# Reshaping a nanobody against a YdhG-like domain

The target is a YdhG-like domain-containing protein from *Streptococcus*, and the binder is a nanobody. Residues are numbered sequentially along each chain.

Target sequence: MKEDSQAVKNYIDMHHVAHRDFLLRLRSMIKAYLPSSCEGIAWSMPSYWQNTYLIHFQAFKHHVNVYVGPEAVAYLQENYPELSFTKRGFQLRYDQEIPTNPLRAVCQWQLQKYGDNDEA

Starting nanobody, the first parent sequence: QVQLQESGGGLVQAGGSLRLSCAASGYDGPAFMMGWYRQAPGKEREFVAAINDEGYSYYADSVKGRFTISRDNAKNTVYLQMNSLKPEDTAVYYCAAMFYSGYDRDYWGQGTQVTVSS

Co-folded model of the target and the binder:
Amino acid sequence: MKEDSQAVKNYIDMHHVAHRDFLLRLRSMIKAYLPSSCEGIAWSMPSYWQNTYLIHFQAFKHHVNVYVGPEAVAYLQENYPELSFTKRGFQLRYDQEIPTNPLRAVCQWQLQKYGDNDEA
Amino acid sequence: QVQLQESGGGLVQAGGSLRLSCAASGYDGPAFMMGWYRQAPGKEREFVAAINDEGYSYYADSVKGRFTISRDNAKNTVYLQMNSLKPEDTAVYYCAAMFYSGYDRDYWGQGTQVTVSS
């Protein structure tokens, strides 16, 4: 995947103005927790890649889906059961605080599990 | 090994319709994302449409309202119904799949040619 931070900014800018600050904060947090990841648009959504896809988010009218995969969901269910889980991640409402500790933890989990396999 | 097989391409007049199919095999469980990209001569490959295993679908602006993506999770097959085709839709259409976590890449089919004549 090719680095394209401008495409991610453009993605956020096309959404309702009331939601952009939330999306910018979510983006900033993911970039901070995955500082060596490649940021861009894949599959029509902001995507973060290091050796493999680590995390995506997709903004909808009333919520954001964060995608990480079913093993990471199992990890989060054990440690942060208060999240609103889906099969492949969790959902955030625009009127809530972004849950810093779960987001940091799952980014670290993904990076440790998949992000440093450069021997292959 | 994951394999993707496209079918349904061909030649059609402007305003016509085609339905593409793509079956995925060689893996356990459904792909997270399945979808279509396309590449016209001299241009970069571009996103067309995708659908995840929870039923969320996504479309490029250039095809929205004309194309419909669907999937059969039991068969790991994705379909693209292309209506109101235009000459600018002419391209090789590639099926793609993402399995997320534990897979090191997106997987691609060989491509199927769609040609829309004016």

Every pose and ranking below is a structure prediction model's opinion of the interface; none of it is a lab result.

## CDR3 against the target's loops

Round 1 makes the swap p.Asp104Ile. Asp104 sits late in the binder's CDR3, where it only grazes the target's Trp49, Asn51 and Thr52. The new design ranks far higher, so Ile104 joins the parent sequence. Its backbone now hydrogen-bonds to the target's Thr52 and to the backbone of Tyr53, while its side chain rests on Tyr53. Neighboring Tyr103 gives up its own backbone bond to Thr52 but gains contact with Asn51 and Thr52. The likely reason is that a greasy side chain suits the Tyr53 ring better than a charged one.

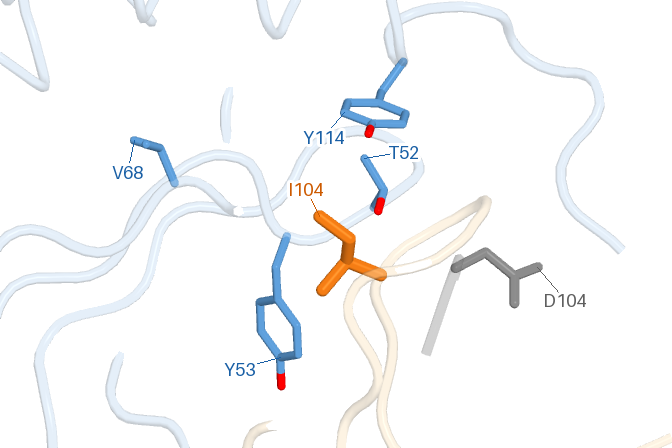
Close-up of p.Asp104Ile, with the old side chain gray, the new one orange, and the target's Thr52, Tyr53, Val68 and Tyr114 blue. Dashes in these pictures mark polar contacts in a single prediction; some don't hold up in repeat predictions, and the text doesn't count them.

Round 2 turns to the middle of CDR3 with p.Met98Arg. In the parent sequence, Met98 lies against the target's Trp43, Tyr53 and His56. The variant ranks far lower, and Met98 stays. Arg98 still touches Trp43 and Tyr53 and even hydrogen-bonds to His56, but nearby contacts loosen: Ile104 loses its backbone bond with Tyr53, and Arg105 loses Trp49. Placing a positive charge among aromatic rings probably costs more than the new bond returns.

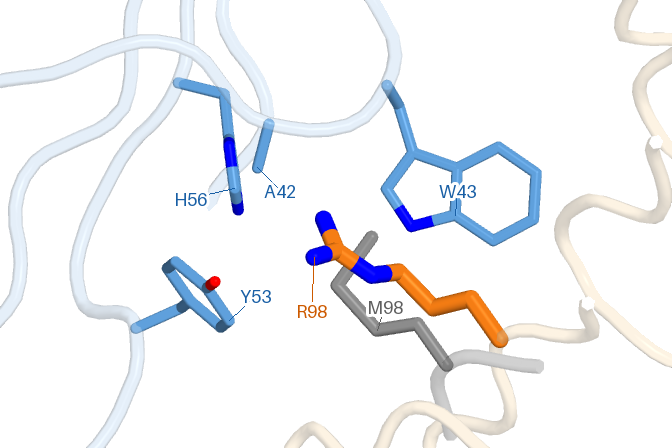
Close-up of p.Met98Arg, with the target's Ala42, Trp43, Tyr53 and His56.

Round 3 tries p.Tyr100Leu. Tyr100, also in CDR3, spreads over the target's Val68, Gly69, Pro70 and Arg88. This swap ranks far lower, so the tyrosine is kept. Leu100 reaches only Arg88, and contacts made by Phe47, Tyr58 and Tyr103 are lost too, although Phe32 picks up Met45. Leucine is smaller and has no ring, which may explain why it covers so little of this surface.

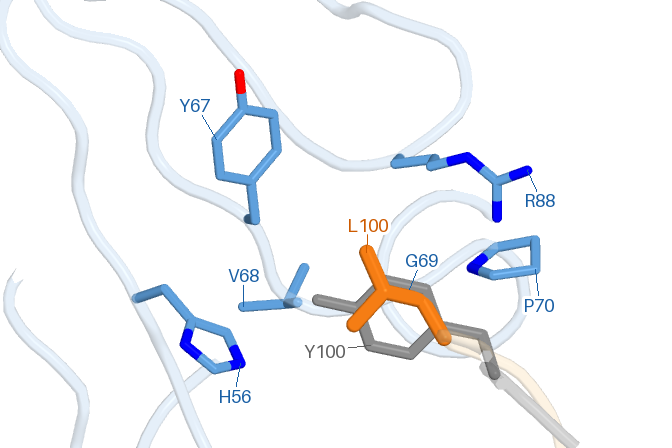
Close-up of p.Tyr100Leu, with the target's His56, Tyr67, Val68, Gly69, Pro70 and Arg88.

Round 4 returns to the residue gained in round 1, with p.Ile104His. Ile104 offers two backbone hydrogen bonds, to Thr52 and Tyr53, and a side chain resting on Tyr53. The histidine version ranks lower, and Ile104 remains. On paper His104 does well: it keeps both backbone bonds, adds a side-chain bond to the backbone of Tyr53, and touches Thr52, Tyr53 and Tyr114. Meanwhile Tyr100 shifts toward His56 and away from Pro70 and Arg88. The contact list doesn't explain the drop; one possibility is that a polar ring is less at home here than a greasy chain.

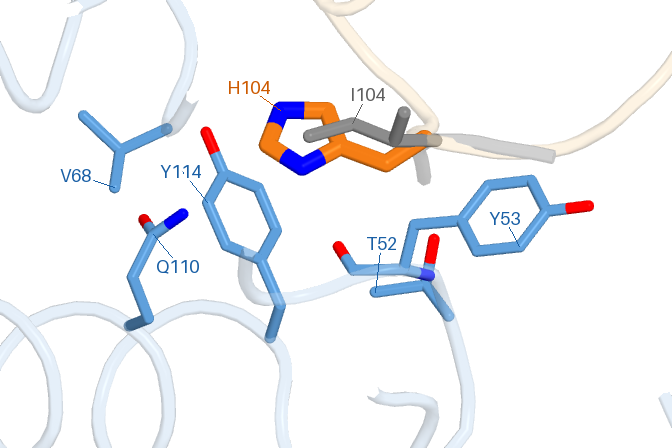
Close-up of p.Ile104His, with the target's Thr52, Tyr53, Val68, Gln110 and Tyr114.

## CDR1 and CDR2 around Trp43

Round 5 moves to the end of CDR1 with p.Gly35Phe. Gly35 has no side chain beyond a hydrogen and comes only marginally near the target's Trp43. The swap ranks far lower, and the glycine stays. The model doesn't settle on a trustworthy placement for this variant, so its contacts can't be read. A large ring probably has no room where glycine sits.

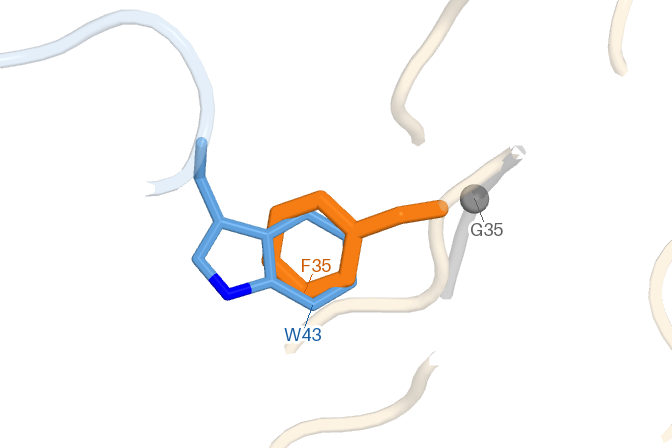
Close-up of p.Gly35Phe laid onto the earlier design's pose, with the target's Trp43.

Round 6 is p.Tyr58Trp, at the far end of CDR2. The side chain of Tyr58 hydrogen-bonds to the backbone of the target's Trp43 and leans on Ser44. This design ranks higher, and Trp58 enters the parent sequence beside Ile104. The bond to Trp43 survives, while the side chain now covers Met45 and Gln58 instead of Ser44. Glu54, itself unchanged, gains side-chain bonds to the backbones of Lys87 and Arg88; Met98 lets go of His56. The broader aromatic surface of tryptophan is a plausible source of the gain.

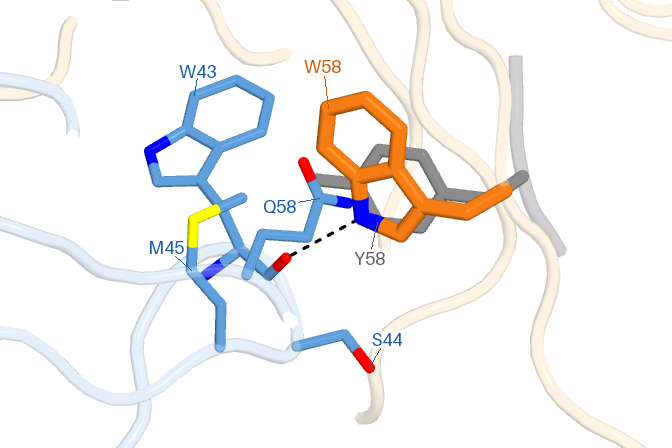
Close-up of p.Tyr58Trp, with the target's Trp43, Ser44, Met45 and Gln58.

Round 7 goes back to CDR1 with p.Gly35Tyr, now alongside Trp58. The glycine still makes only slight contact with Trp43. The tyrosine variant ranks far lower and is dropped. Once more the predicted complex is too uncertain to read contacts from. The hydroxyl that sets tyrosine apart from phenylalanine brings no rescue, which fits the idea that bulk is the problem.

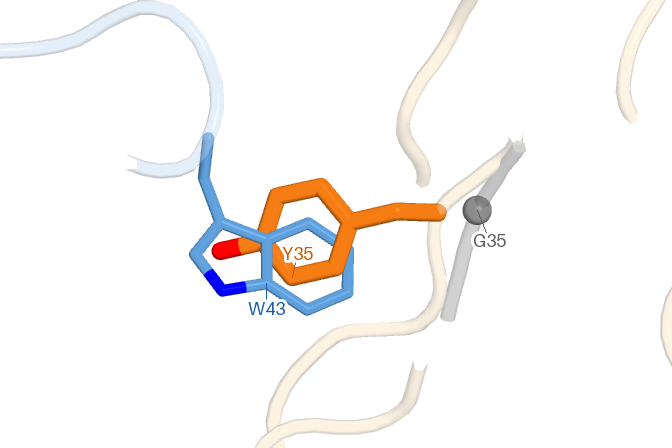
Close-up of p.Gly35Tyr laid onto the earlier design's pose, with the target's Trp43.

Round 8 tests a smaller side chain at the same place, p.Gly35Val, against the same faint contact with Trp43. It too ranks far lower, so Gly35 holds. There is again no dependable pose to interpret. Valine is much smaller than the two aromatics, so even modest bulk seems to be unwelcome.

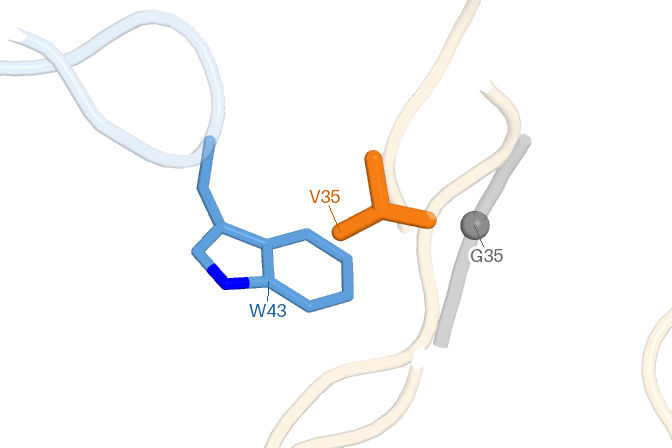
Close-up of p.Gly35Val laid onto the earlier design's pose, with the target's Trp43.

Round 9 revisits CDR2 with p.Trp58Met. Trp58 bonds to the backbone of Trp43 and covers Met45 and Gln58. The methionine version ranks lower, leaving Trp58 in place. Met58 touches only Ser44, and Glu54 loses its contacts with Lys87 and Arg88, though Met98 regains His56. Methionine is greasy but lacks both the flat ring system and the polar group that tryptophan uses to bond, which likely accounts for the loss.

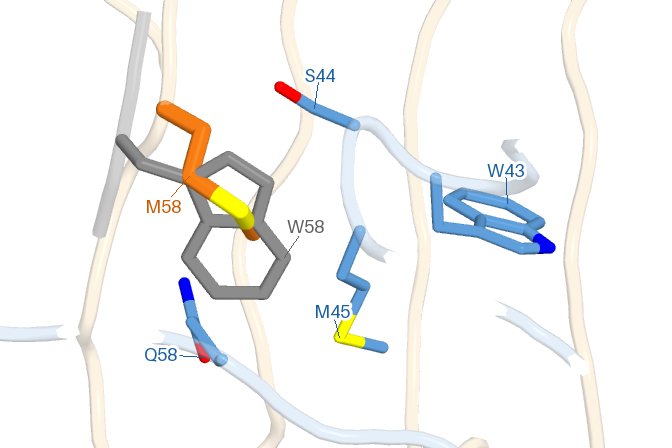
Close-up of p.Trp58Met, with the target's Trp43, Ser44, Met45 and Gln58.

## Position 104 and the front of CDR1

Round 10 makes the swap p.Ile104Thr in CDR3. In the current parent sequence, Ile104 keeps its two backbone bonds and touches both Tyr53 and Tyr114. Threonine ranks far lower, and Ile104 stays. Thr104 preserves the backbone bonds and the Tyr53 contact but no longer reaches Tyr114. Elsewhere, Tyr56 loses its bond to His63 and Arg105 its contact with Trp49, while Asp53 gains a salt bridge with Lys87. Threonine is shorter and more polar than isoleucine, so it probably fills this greasy spot less well.

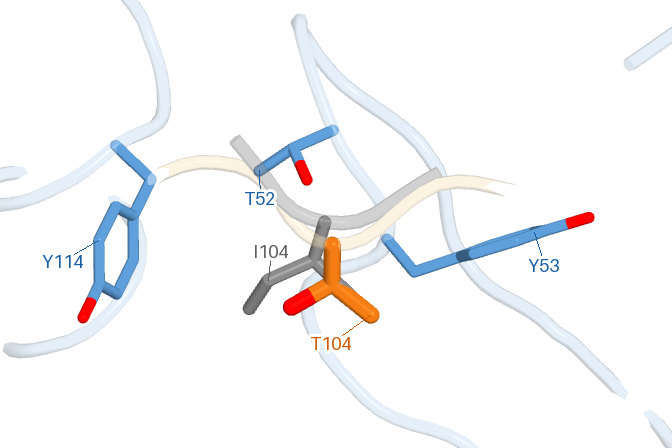
Close-up of p.Ile104Thr, with the target's Thr52, Tyr53 and Tyr114.

Round 11 is p.Phe32Trp in CDR1. Phe32 lies against the target's Tyr67 and Arg88. The swap ranks lower, and the phenylalanine is retained. Trp32 touches the same two residues, and the only listed loss is the bond from Tyr56 to His63. The contacts leave the result largely unexplained; the larger ring may simply fit less comfortably.

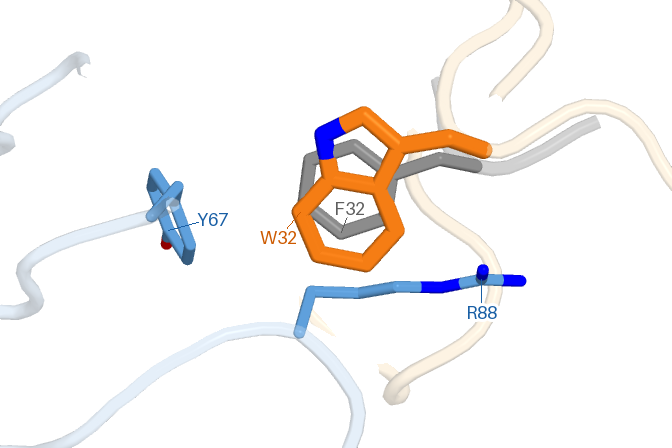
Close-up of p.Phe32Trp, with the target's Tyr67 and Arg88.

Round 12 takes the next residue along, p.Met33Gly. Met33 rests on the target's Trp43. The glycine variant ranks far lower, so Met33 is kept. Gly33 hardly meets Trp43 at all, and Arg105 loses Trp49. Removing the side chain probably leaves part of the Trp43 ring uncovered.

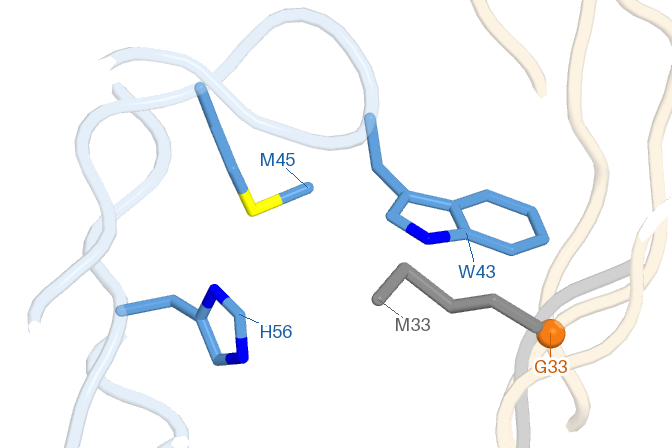
Close-up of p.Met33Gly, with the target's Trp43, Met45 and His56.

Round 13 tries p.Phe32Pro, again starting from contacts with Tyr67 and Arg88. It ranks lower, and Phe32 remains. Pro32 holds on to Arg88 but not Tyr67. Glu54 also loses its contacts with Arg88, and Tyr100 loses Val68, while Arg105 gains a side-chain bond to the backbone of Asn51. Proline is small and not aromatic, so it likely makes a poor partner for the Tyr67 ring.

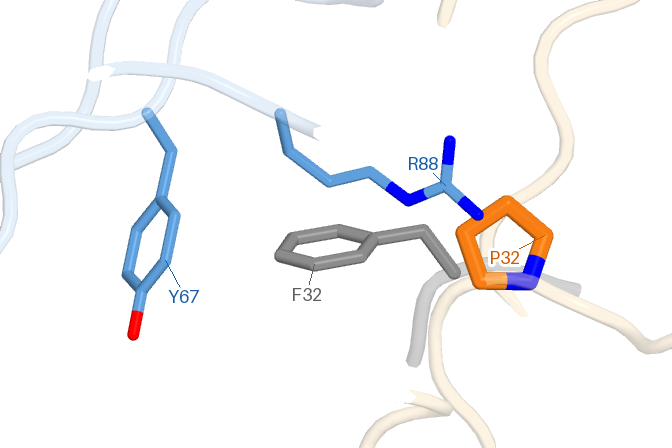
Close-up of p.Phe32Pro, with the target's Tyr67 and Arg88.

## The end of CDR3

Round 14 is p.Asp106Glu. Asp106 hydrogen-bonds to the side chains of both Trp43 and Tyr53 on the target and sits snugly against them. Glutamate ranks far lower, and Asp106 stays. Glu106 keeps only the bond to Trp43, while Glu54 loses Arg88 and Tyr56 loses His63. The charge is the same, so the extra length is the likely culprit.

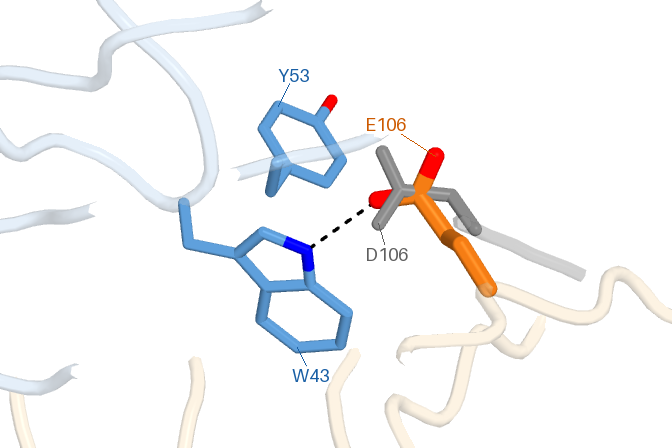
Close-up of p.Asp106Glu, with the target's Trp43 and Tyr53.

Round 15, p.Ile104Asp, puts the starting residue back at position 104, this time with Trp58 present. Ile104 brings its two backbone bonds and its contacts with Tyr53 and Tyr114. The reversal ranks far lower, and Ile104 is kept. Asp104 retains just the backbone bond to Thr52. Asp53 gains a salt bridge with Lys87, but Arg105 loses Trp49. As in round 1, a charged side chain seems ill suited to the tyrosines here.

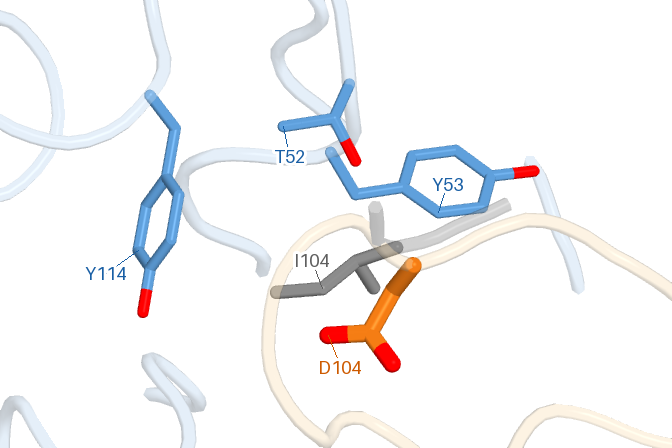
Close-up of p.Ile104Asp, with the target's Thr52, Tyr53 and Tyr114.

Round 16 is p.Asp106Arg, replacing the residue that bonds to Trp43 and Tyr53. It ranks far lower, and Asp106 remains. Arg106 lies against Ala42 and Trp43 but makes neither hydrogen bond. Met33 and Tyr37 gain some contacts; Glu54 and Tyr56 lose some. Reversing the charge and lengthening the side chain probably rules out the pairing that aspartate makes.

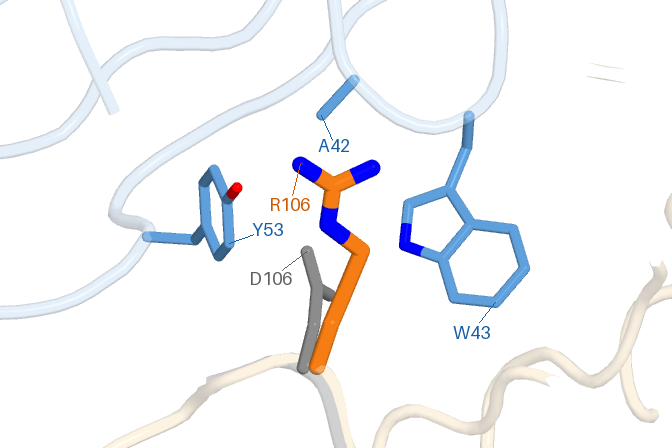
Close-up of p.Asp106Arg, with the target's Ala42, Trp43 and Tyr53.

The best design overall carries two swaps, p.Tyr58Trp and p.Asp104Ile, and ranks far higher than the starting nanobody.

Final nanobody: QVQLQESGGGLVQAGGSLRLSCAASGYDGPAFMMGWYRQAPGKEREFVAAINDEGYSWYADSVKGRFTISRDNAKNTVYLQMNSLKPEDTAVYYCAAMFYSGYIRDYWGQGTQVTVSS

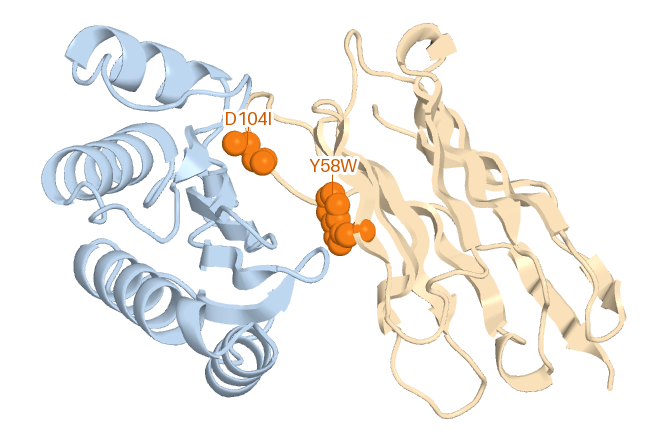
The whole final complex, with the target pale blue, the binder pale orange, and the side chains that differ from the start shown as orange spheres.

## What this target wants from a binder

The predictions favor a greasy, aromatic-rich surface wrapped around the target's Trp43 and Tyr53, with a few precisely placed polar groups.

Position 104 wants a greasy, branched side chain: isoleucine outranks aspartate, threonine and histidine, even where the backbone bonds survive. Position 58 favors tryptophan, which pairs a wide ring system with a bond to the backbone of Trp43. At 106, aspartate seems to need both its charge and its short length, since glutamate and arginine each fall far behind.

Position 100 favors tyrosine over leucine, and 98 favors methionine over arginine, though each rests on a single comparison. In CDR1, Met33 appears to need its side chain, and Phe32 does better than either a larger ring or a proline. Gly35 should stay bare, as every larger residue tried there ranks far lower.

Asp53 and Glu54 face the basic pair Lys87 and Arg88, which makes chemical sense, but neither was changed, so their value is untested.

What to avoid is bulk at 35, charge at 98 or 104, and trust in contact counts alone: several variants gain a hydrogen bond and still rank lower.